Engineer: The target is a fibronectin type-III domain-containing protein from Micromonospora, possibly just one domain of it: MSLRDNRENIALRWTYPAGASGPVVLAGAPSGRQPNAFETLPAGTTSFLVHGLDRTNDYCFTVAVVWSADTVGRSRQVCTRRR

The starting binder is an antibody Fv: VH: EVQLVESGGGLVQPGGSLRLSCAASGFTFKDYYMNWVRQAPGKGLEWVGEILDEELGGTTHYAESVKGRFTISRDDSKNSLYLQMNSLKTEDTAVYYCAREEEIEDSSGDFSWGLDPWGQGTTVTVSS VL: DIVMTQTPLSLSVTPGQPASISCKSSQSLLNSNGKTELNWVLQKPGQSPQRLIYEVSNRFSGVPDRFSGSGSGTDFTLKISRVEAEDVGVYYCMQTKFPYTFGQGTKLEIK

In silico complex, binder last:
Amino acid sequence: MSLRDNRENIALRWTYPAGASGPVVLAGAPSGRQPNAFETLPAGTTSFLVHGLDRTNDYCFTVAVVWSADTVGRSRQVCTRRR
Amino acid sequence: EVQLVESGGGLVQPGGSLRLSCAASGFTFKDYYMNWVRQAPGKGLEWVGEILDEELGGTTHYAESVKGRFTISRDDSKNSLYLQMNSLKTEDTAVYYCAREEEIEDSSGDFSWGLDPWGQGTTVTVSS
Amino acid sequence: DIVMTQTPLSLSVTPGQPASISCKSSQSLLNSNGKTELNWVLQKPGQSPQRLIYEVSNRFSGVPDRFSGSGSGTDFTLKISRVEAEDVGVYYCMQTKFPYTFGQGTKLEIK
Repeated sequence: MSLRDNRENIALRWTYPAGASGPVVLAGAPSGRQPNAFETLPAGTTSFLVHGLDRTNDYCFTVAVVWSADTVGRSRQVCTRRR
Repeated sequence: EVQLVESGGGLVQPGGSLRLSCAASGFTFKDYYMNWVRQAPGKGLEWVGEILDEELGGTTHYAESVKGRFTISRDDSKNSLYLQMNSLKTEDTAVYYCAREEEIEDSSGDFSWGLDPWGQGTTVTVSS
Repeated sequence: DIVMTQTPLSLSVTPGQPASISCKSSQSLLNSNGKTELNWVLQKPGQSPQRLIYEVSNRFSGVPDRFSGSGSGTDFTLKISRVEAEDVGVYYCMQTKFPYTFGQGTKLEIK
């Protein structure tokens, strides 16, 4: 997963794995906090634009792809570098 | 094979308007962020703005020097990028380039960004 | 916005001799993915800008190996080990953290 900090918003981008058919789940939180799921996206989605974050804080994100009822693929965590 | 061709430049009076076009070929245009960069005569390069891809709704960002006067748009069915320039000033005189944002992934899956390719440019002259 | 400062602004070099161009950023170019977003772009006389180096030191395909980039933090350098006539033009450092900004350019000429 990649992150671009556009100041007004944050662009997240990832690869949707071949063979997956489930939704995409985004989780995020301020740096140092436990991430929470905040968005569920249709299968095949590869990017999302995050709005409304405090510009003075760092935030961390992960993306998860649901393969099946019991199988989820997760990305590494990626964080802003505002400080 | 990847090509960008700008057009629509010309001579215009201050306060006037022009619309620039950038025709893209050789890549899946709708999947890429696109940028406008300008170069005043005898000066360096200045980023003007960008438009994100189709999945991100074609969201735009602008340099402060053009915000409120310039509008970037895209037509993914025509592989075309546009720059609508209104309320033109003499300091907007420049060669205008379109450029594709390239996302470069390393072997660890980490990314950096660059502009590749650049078009040949189209000249805008704002003069009374 | 991140200010990019190049030195020198003009450079005159005898063919076959080395050249060195410095670029300094007003803040770190390290992005959220752990990459340093420093690029070098060349504009030859009468041409549009063309890619040269990405992520500090990586040459784009077709760029001769006499070009090398280095640096870290806020201080970066482009070196040409042996300048050739085809290397004339204006060299820009460019940072690709948002929003994108360029150095003033360094004009390279042959003596």

Where does it sit?

Analyst: It covers target strand residues including S2, R4, R13 and S47 to L49, plus loop residues such as N6, R76 and R81. The site is rich in arginine, and several acidic heavy-chain residues face it. All structures and outcomes here are predicted rather than measured. Numbering runs sequentially along each chain.

Engineer: What does heavy-chain E103T + light-chain F98P do? E103 in CDR-H3 forms a salt bridge with target R13, and F98 in CDR-L3 rests against target N6.

Analyst: The variant ranks far worse than the start, which remains the running best. No reliable binding arrangement emerges, so contacts cannot say which mutation is responsible.

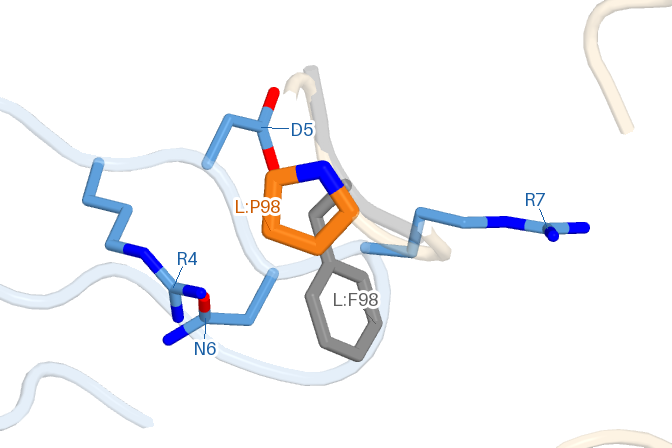
Light-chain F98P is shown with the old side chain gray, the new one orange and target R4, D5, N6 and R7 blue. Here and below, any dashes link polar atoms that lie close in one sampled model; a bond that most other predictions lack is treated as absent in the text.

Engineer: And heavy-chain G109Y? That CDR-H3 glycine has no consistent target contact.

Analyst: Predicted affinity falls. The tyrosine only grazes target M1 and S2. Heavy-chain W113 gains contact with target R13, but light-chain Y100 loses its hydrogen bond to target R4. The loop may need glycine's flexibility.

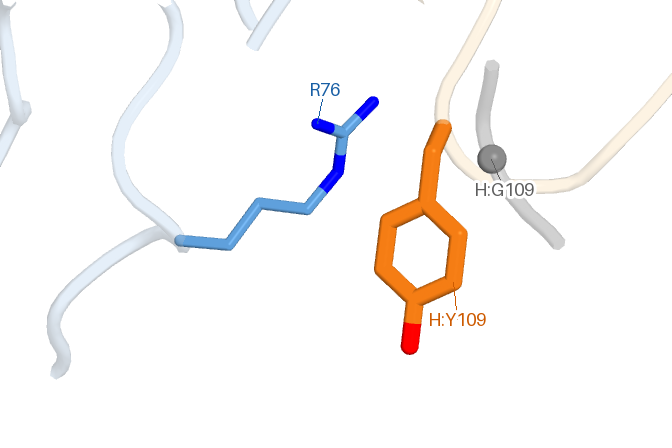
Heavy-chain G109Y is shown with target R76.

Engineer: What about heavy-chain D110S + light-chain F98D? These replace a CDR-H3 salt bridge to target R76 and the ring against target N6.

Analyst: The pair is predicted to destabilize the complex severely, leaving no dependable pose. Losing the charge pair, the ring or both could be the cause.

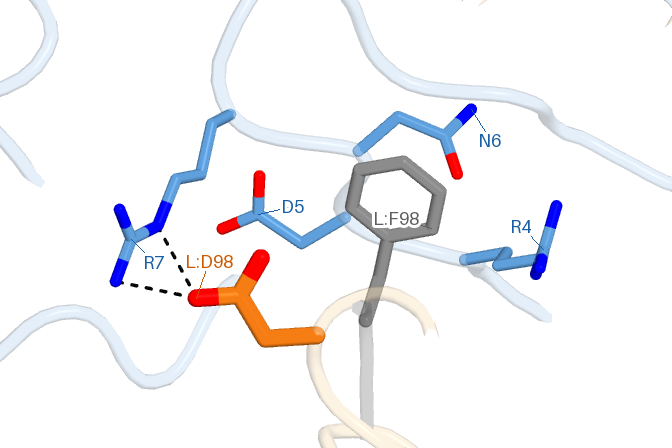
Light-chain F98D appears beside target R4 to R7.

Engineer: How does heavy-chain D53Q + light-chain F98T fare? D53 in CDR-H2 pairs with target R13, and F98 again starts against target N6.

Analyst: It ranks far worse, also without a convincing placement. The recurring loss of F98 suggests that its ring matters, although each time another mutation removes a salt bridge.

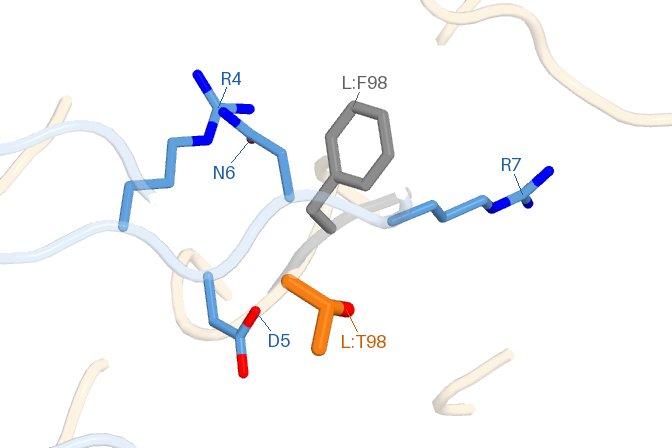
Light-chain F98T is drawn with target R4 to R7.

Engineer: Consider heavy-chain Y33W + light-chain L30V. Y33 in CDR-H1 lies against target R4, and L30 in CDR-L1 against target R81.

Analyst: Predicted affinity rises, and this becomes the running best. Tryptophan reaches both target R4 and A11, while valine only brushes R81. Light-chain N33 gains a hydrogen bond to the target M1 backbone, though heavy-chain E101 loses its salt bridge to R4. The broader ring plausibly helps, but this variant cannot separate the mutations.

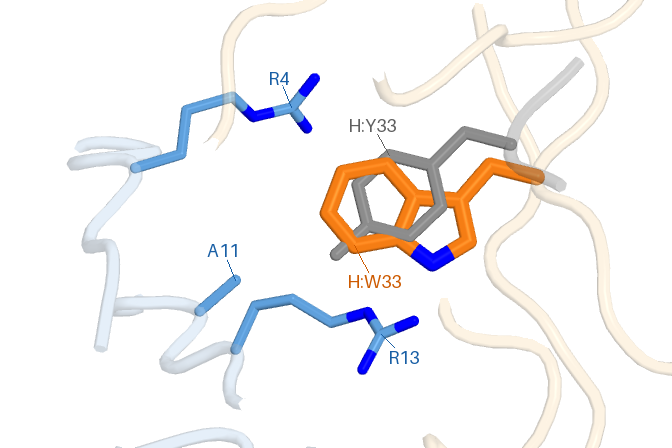
Heavy-chain Y33W is shown with target R4, A11 and R13.

Engineer: From there, what about heavy-chain E103Q alone? The glutamate touches target R13 and forms a salt bridge with it.

Analyst: It ranks better and is carried forward. Glutamine holds R13 through a hydrogen bond, and light-chain N33 picks up target V78. CDR-H3 is already very acidic, so a neutral side chain of equal reach may ease repulsion within the loop or cost less to remove from water.

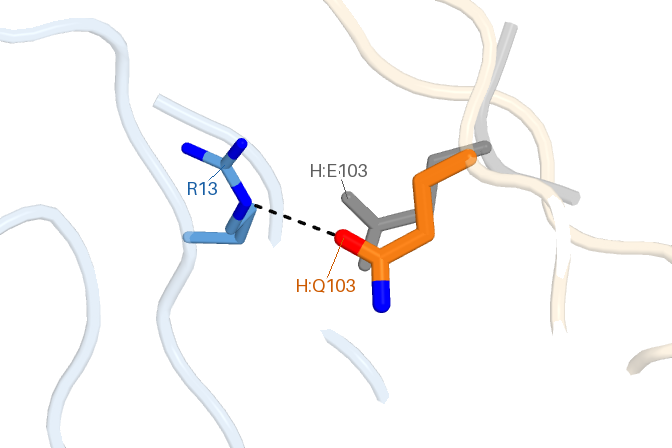
Heavy-chain E103Q appears with target R13.

Engineer: Take heavy-chain E50D + light-chain N31Q + light-chain K97R. E50 in CDR-H2 pairs with target R4, N31 in CDR-L1 skims target R81, and K97 in CDR-L3 has no stable contact.

Analyst: Together they are predicted to stabilize the complex, and all join the running best. The shorter aspartate keeps the R4 salt bridge, glutamine grazes target L3 and R81, and arginine hydrogen-bonds to the R81 backbone. CDR-H3 also gains contacts with target M1 and T15, while some packing on S2 and L3 disappears. The added hydrogen bonds may explain the gain, but no single mutation can be credited.

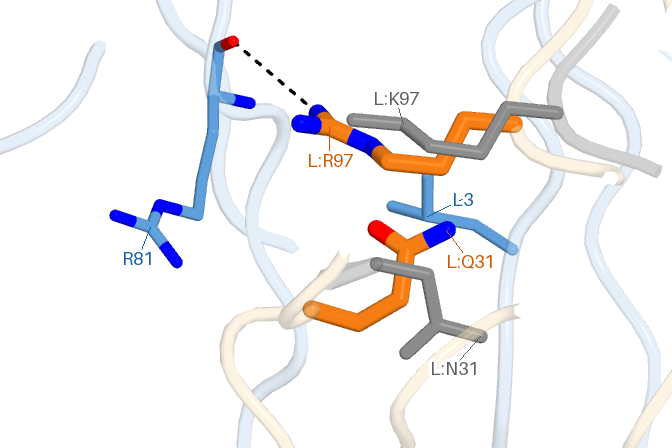
Light-chain K97R and N31Q are drawn with target L3 and R81.

Engineer: And heavy-chain Q103D + heavy-chain D110N + light-chain T96W? Q103 hydrogen-bonds to target R13, D110 holds target R76 and the M1 backbone, and T96 in CDR-L3 hardly reaches target R4.

Analyst: This ranks worse. The new aspartate forms a salt bridge with R13, but asparagine loses both bonds that D110 made, and tryptophan adds no firm contact. The losses at heavy-chain 110 are one plausible cause.

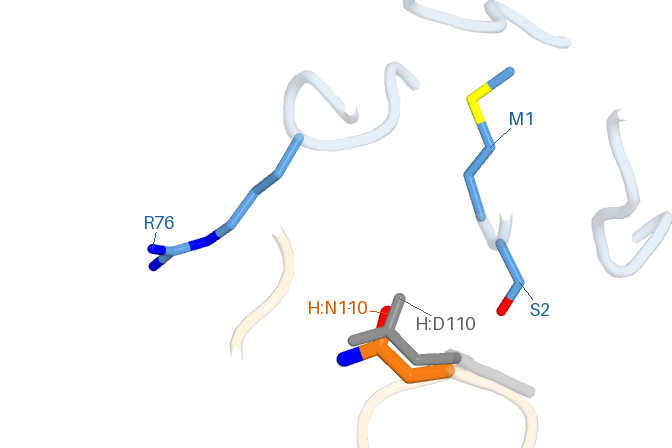
Heavy-chain D110N is shown with target M1, S2 and R76.

Engineer: What happens with heavy-chain L52I + E55D + G109P? In CDR-H2, L52 touches target L49 and E55 hydrogen-bonds to target T46 and S47. G109 now has a backbone hydrogen bond with target M1.

Analyst: Predicted affinity falls sharply. Isoleucine and proline preserve the old contacts, but aspartate loses hold of the target. It is probably too short to reach T46 and S47, though proline might also strain CDR-H3.

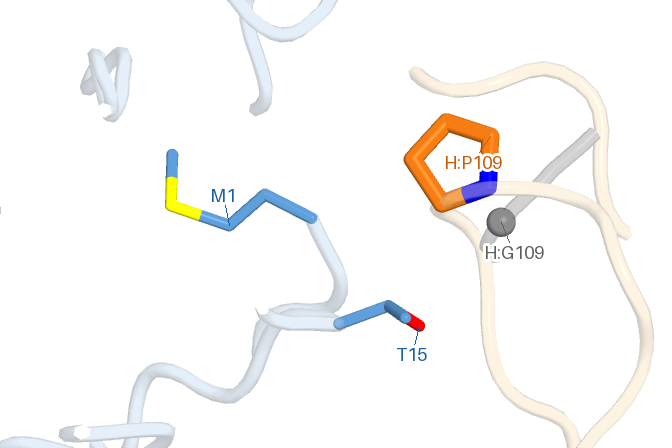
Heavy-chain G109P appears with target M1 and T15.

Engineer: How about heavy-chain D50Q + E55Y, changing the salt-bridge partner of target R4 and that same partner of T46 and S47?

Analyst: The variant ranks far worse. Glutamine merely skims target R4 and N6, and tyrosine scarcely meets S47. Heavy-chain E101 regains its bridge to R4, apparently too little to replace both polar anchors.

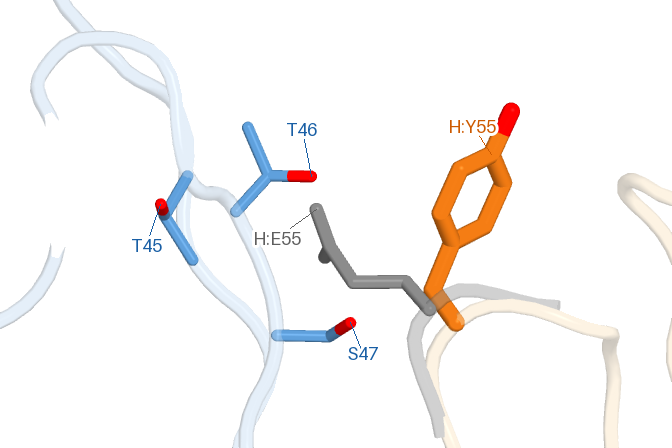
Heavy-chain E55Y is drawn with target T45, T46 and S47.

Engineer: And light-chain V30L + Q31S? V30 hydrogen-bonds through its backbone to target R81, while Q31 lightly touches target L3 and R81.

Analyst: Predicted affinity is about unchanged, so the running best stays. Leucine keeps the backbone bond, and serine still brushes R81. These side chains seem to contribute little.

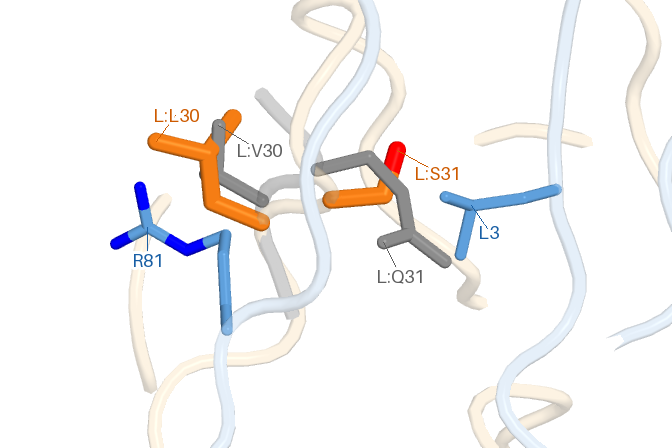
Light-chain V30L and Q31S are shown with target L3 and R81.

Engineer: What about heavy-chain F111L + light-chain S32F? F111 in CDR-H3 lies against target R13 and W14, with its backbone bonded to target S2. S32 in CDR-L1 touches target C79 and hydrogen-bonds to its backbone.

Analyst: They are predicted to destabilize the complex greatly. Leucine retains the packing and the new phenylalanine spreads over target Q77 to C79, but both hydrogen bonds vanish, as does the one from heavy-chain Q103 to R13. Extra nonpolar contact seems a poor substitute here.

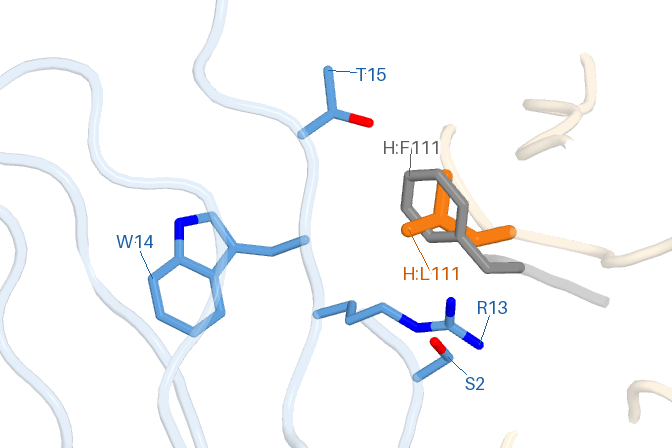
Heavy-chain F111L appears with target S2, R13, W14 and T15.

Engineer: What does heavy-chain W33Y do alone? The tryptophan covers target R4 and A11.

Analyst: The reversion ranks worse. Tyrosine makes only glancing contact with both, and heavy-chain W113 loses its packing against target L3 and R4. This isolates a benefit of tryptophan, whose larger ring may also support neighbouring contacts.

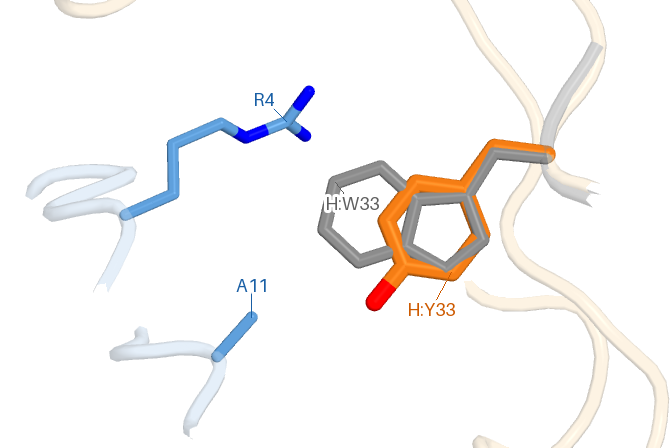
Heavy-chain W33Y is drawn with target R4 and A11.

Engineer: And heavy-chain Q103E + E105T? These CDR-H3 residues hydrogen-bond to target R13 and T15, respectively.

Analyst: Predicted affinity falls. The R13 salt bridge returns, but threonine hardly reaches T15. That fits the earlier preference for glutamine, although the lost T15 bond may share the blame.

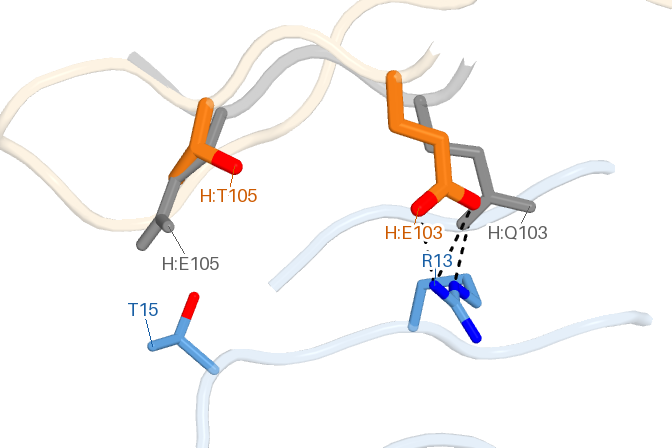
Heavy-chain Q103E and E105T are shown with target R13 and T15.

Engineer: How does heavy-chain L56N fare? This CDR-H2 leucine lies across target S47, F48 and L49.

Analyst: It is predicted to destabilize the complex. Asparagine touches L49 and bonds to its backbone, but covers less of the strand, and heavy-chain E55 loses hydrogen bonds to target T46 and the S47 backbone. Leucine probably helps position its neighbour.

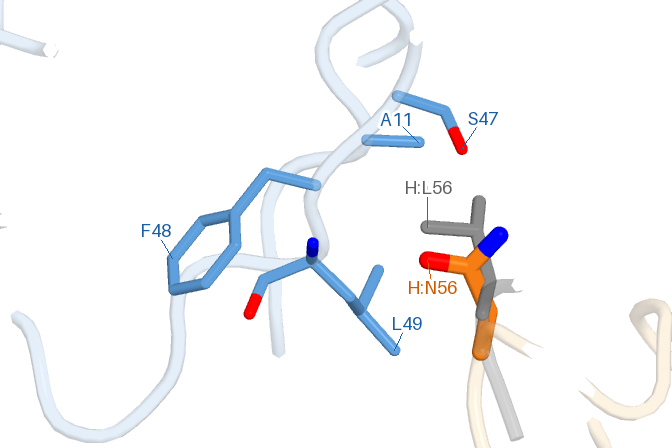
Heavy-chain L56N appears with target A11, S47, F48 and L49.

Engineer: What about heavy-chain L56F + light-chain F98Y? L56 covers that same strand, and F98 now rests on target R4 and N6.

Analyst: This ranks far worse. The new phenylalanine adds target A11, but heavy-chain E55 again loses its bonds to target T46. Tyrosine leaves R4 and lies along target D5 to R7. Either larger side chain could disturb the fit.

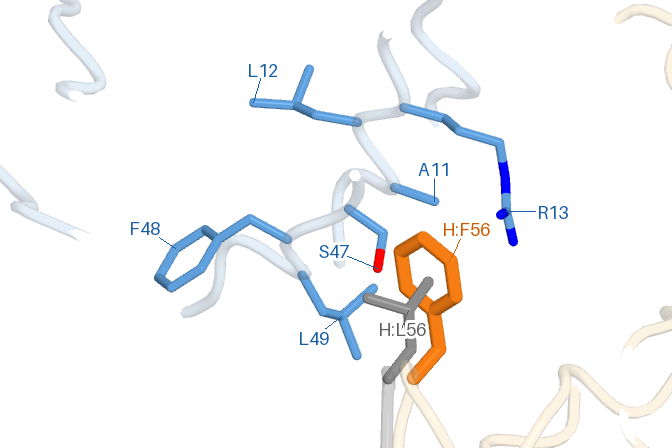
Heavy-chain L56F is drawn with target A11 to R13 and S47 to L49.

Engineer: Which design is best overall?

Analyst: The one carrying heavy-chain Y33W + E50D + E103Q and light-chain L30V + N31Q + K97R. It ranks far better than the start, with a confidently predicted interface: VH: EVQLVESGGGLVQPGGSLRLSCAASGFTFKDYWMNWVRQAPGKGLEWVGDILDEELGGTTHYAESVKGRFTISRDDSKNSLYLQMNSLKTEDTAVYYCAREEQIEDSSGDFSWGLDPWGQGTTVTVSS VL: DIVMTQTPLSLSVTPGQPASISCKSSQSLVQSNGKTELNWVLQKPGQSPQRLIYEVSNRFSGVPDRFSGSGSGTDFTLKISRVEAEDVGVYYCMQTRFPYTFGQGTKLEIK

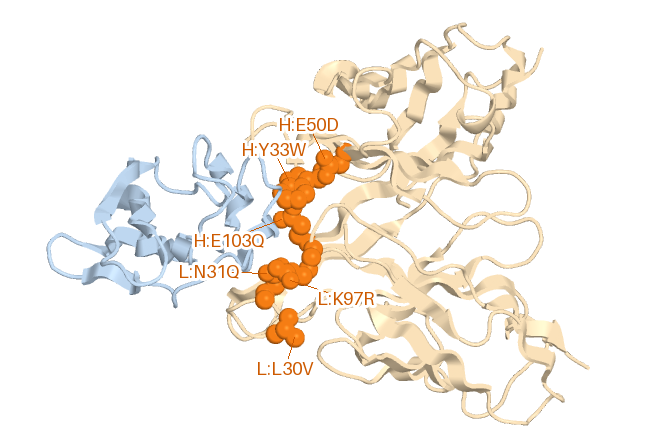
The whole final complex shows the target pale blue, the binder pale orange and side chains that differ from the start as orange spheres.

Engineer: So what does this target want from a binder?

Analyst: The predictions favor surrounding target R4 with an acid at heavy-chain 50 and aromatic rings: heavy-chain W33 and W113, and light-chain F98 and Y100. Along target T46 to L49, they favor the long, hydrogen-bonding heavy-chain E55 beside the nonpolar L56. At target R13, neutral heavy-chain Q103 beats glutamate, so not every arginine needs another acid.

Around this core, heavy-chain E105, D110 and F111 hold target T15, R76 and the R13 and W14 patch, while light-chain S32 and R97 bond to the target backbone at C79 and R81. Light-chain 30 and 31 appear tolerant.

The predictions argue against replacing light-chain F98, shortening heavy-chain E55, making heavy-chain 56 polar or larger, and adding bulk at heavy-chain 109 or light-chain 32. The preferences for heavy-chain W33, L56, Q103 and G109 rest on single mutations, while the others come from combined changes or contacts alone and are less certain.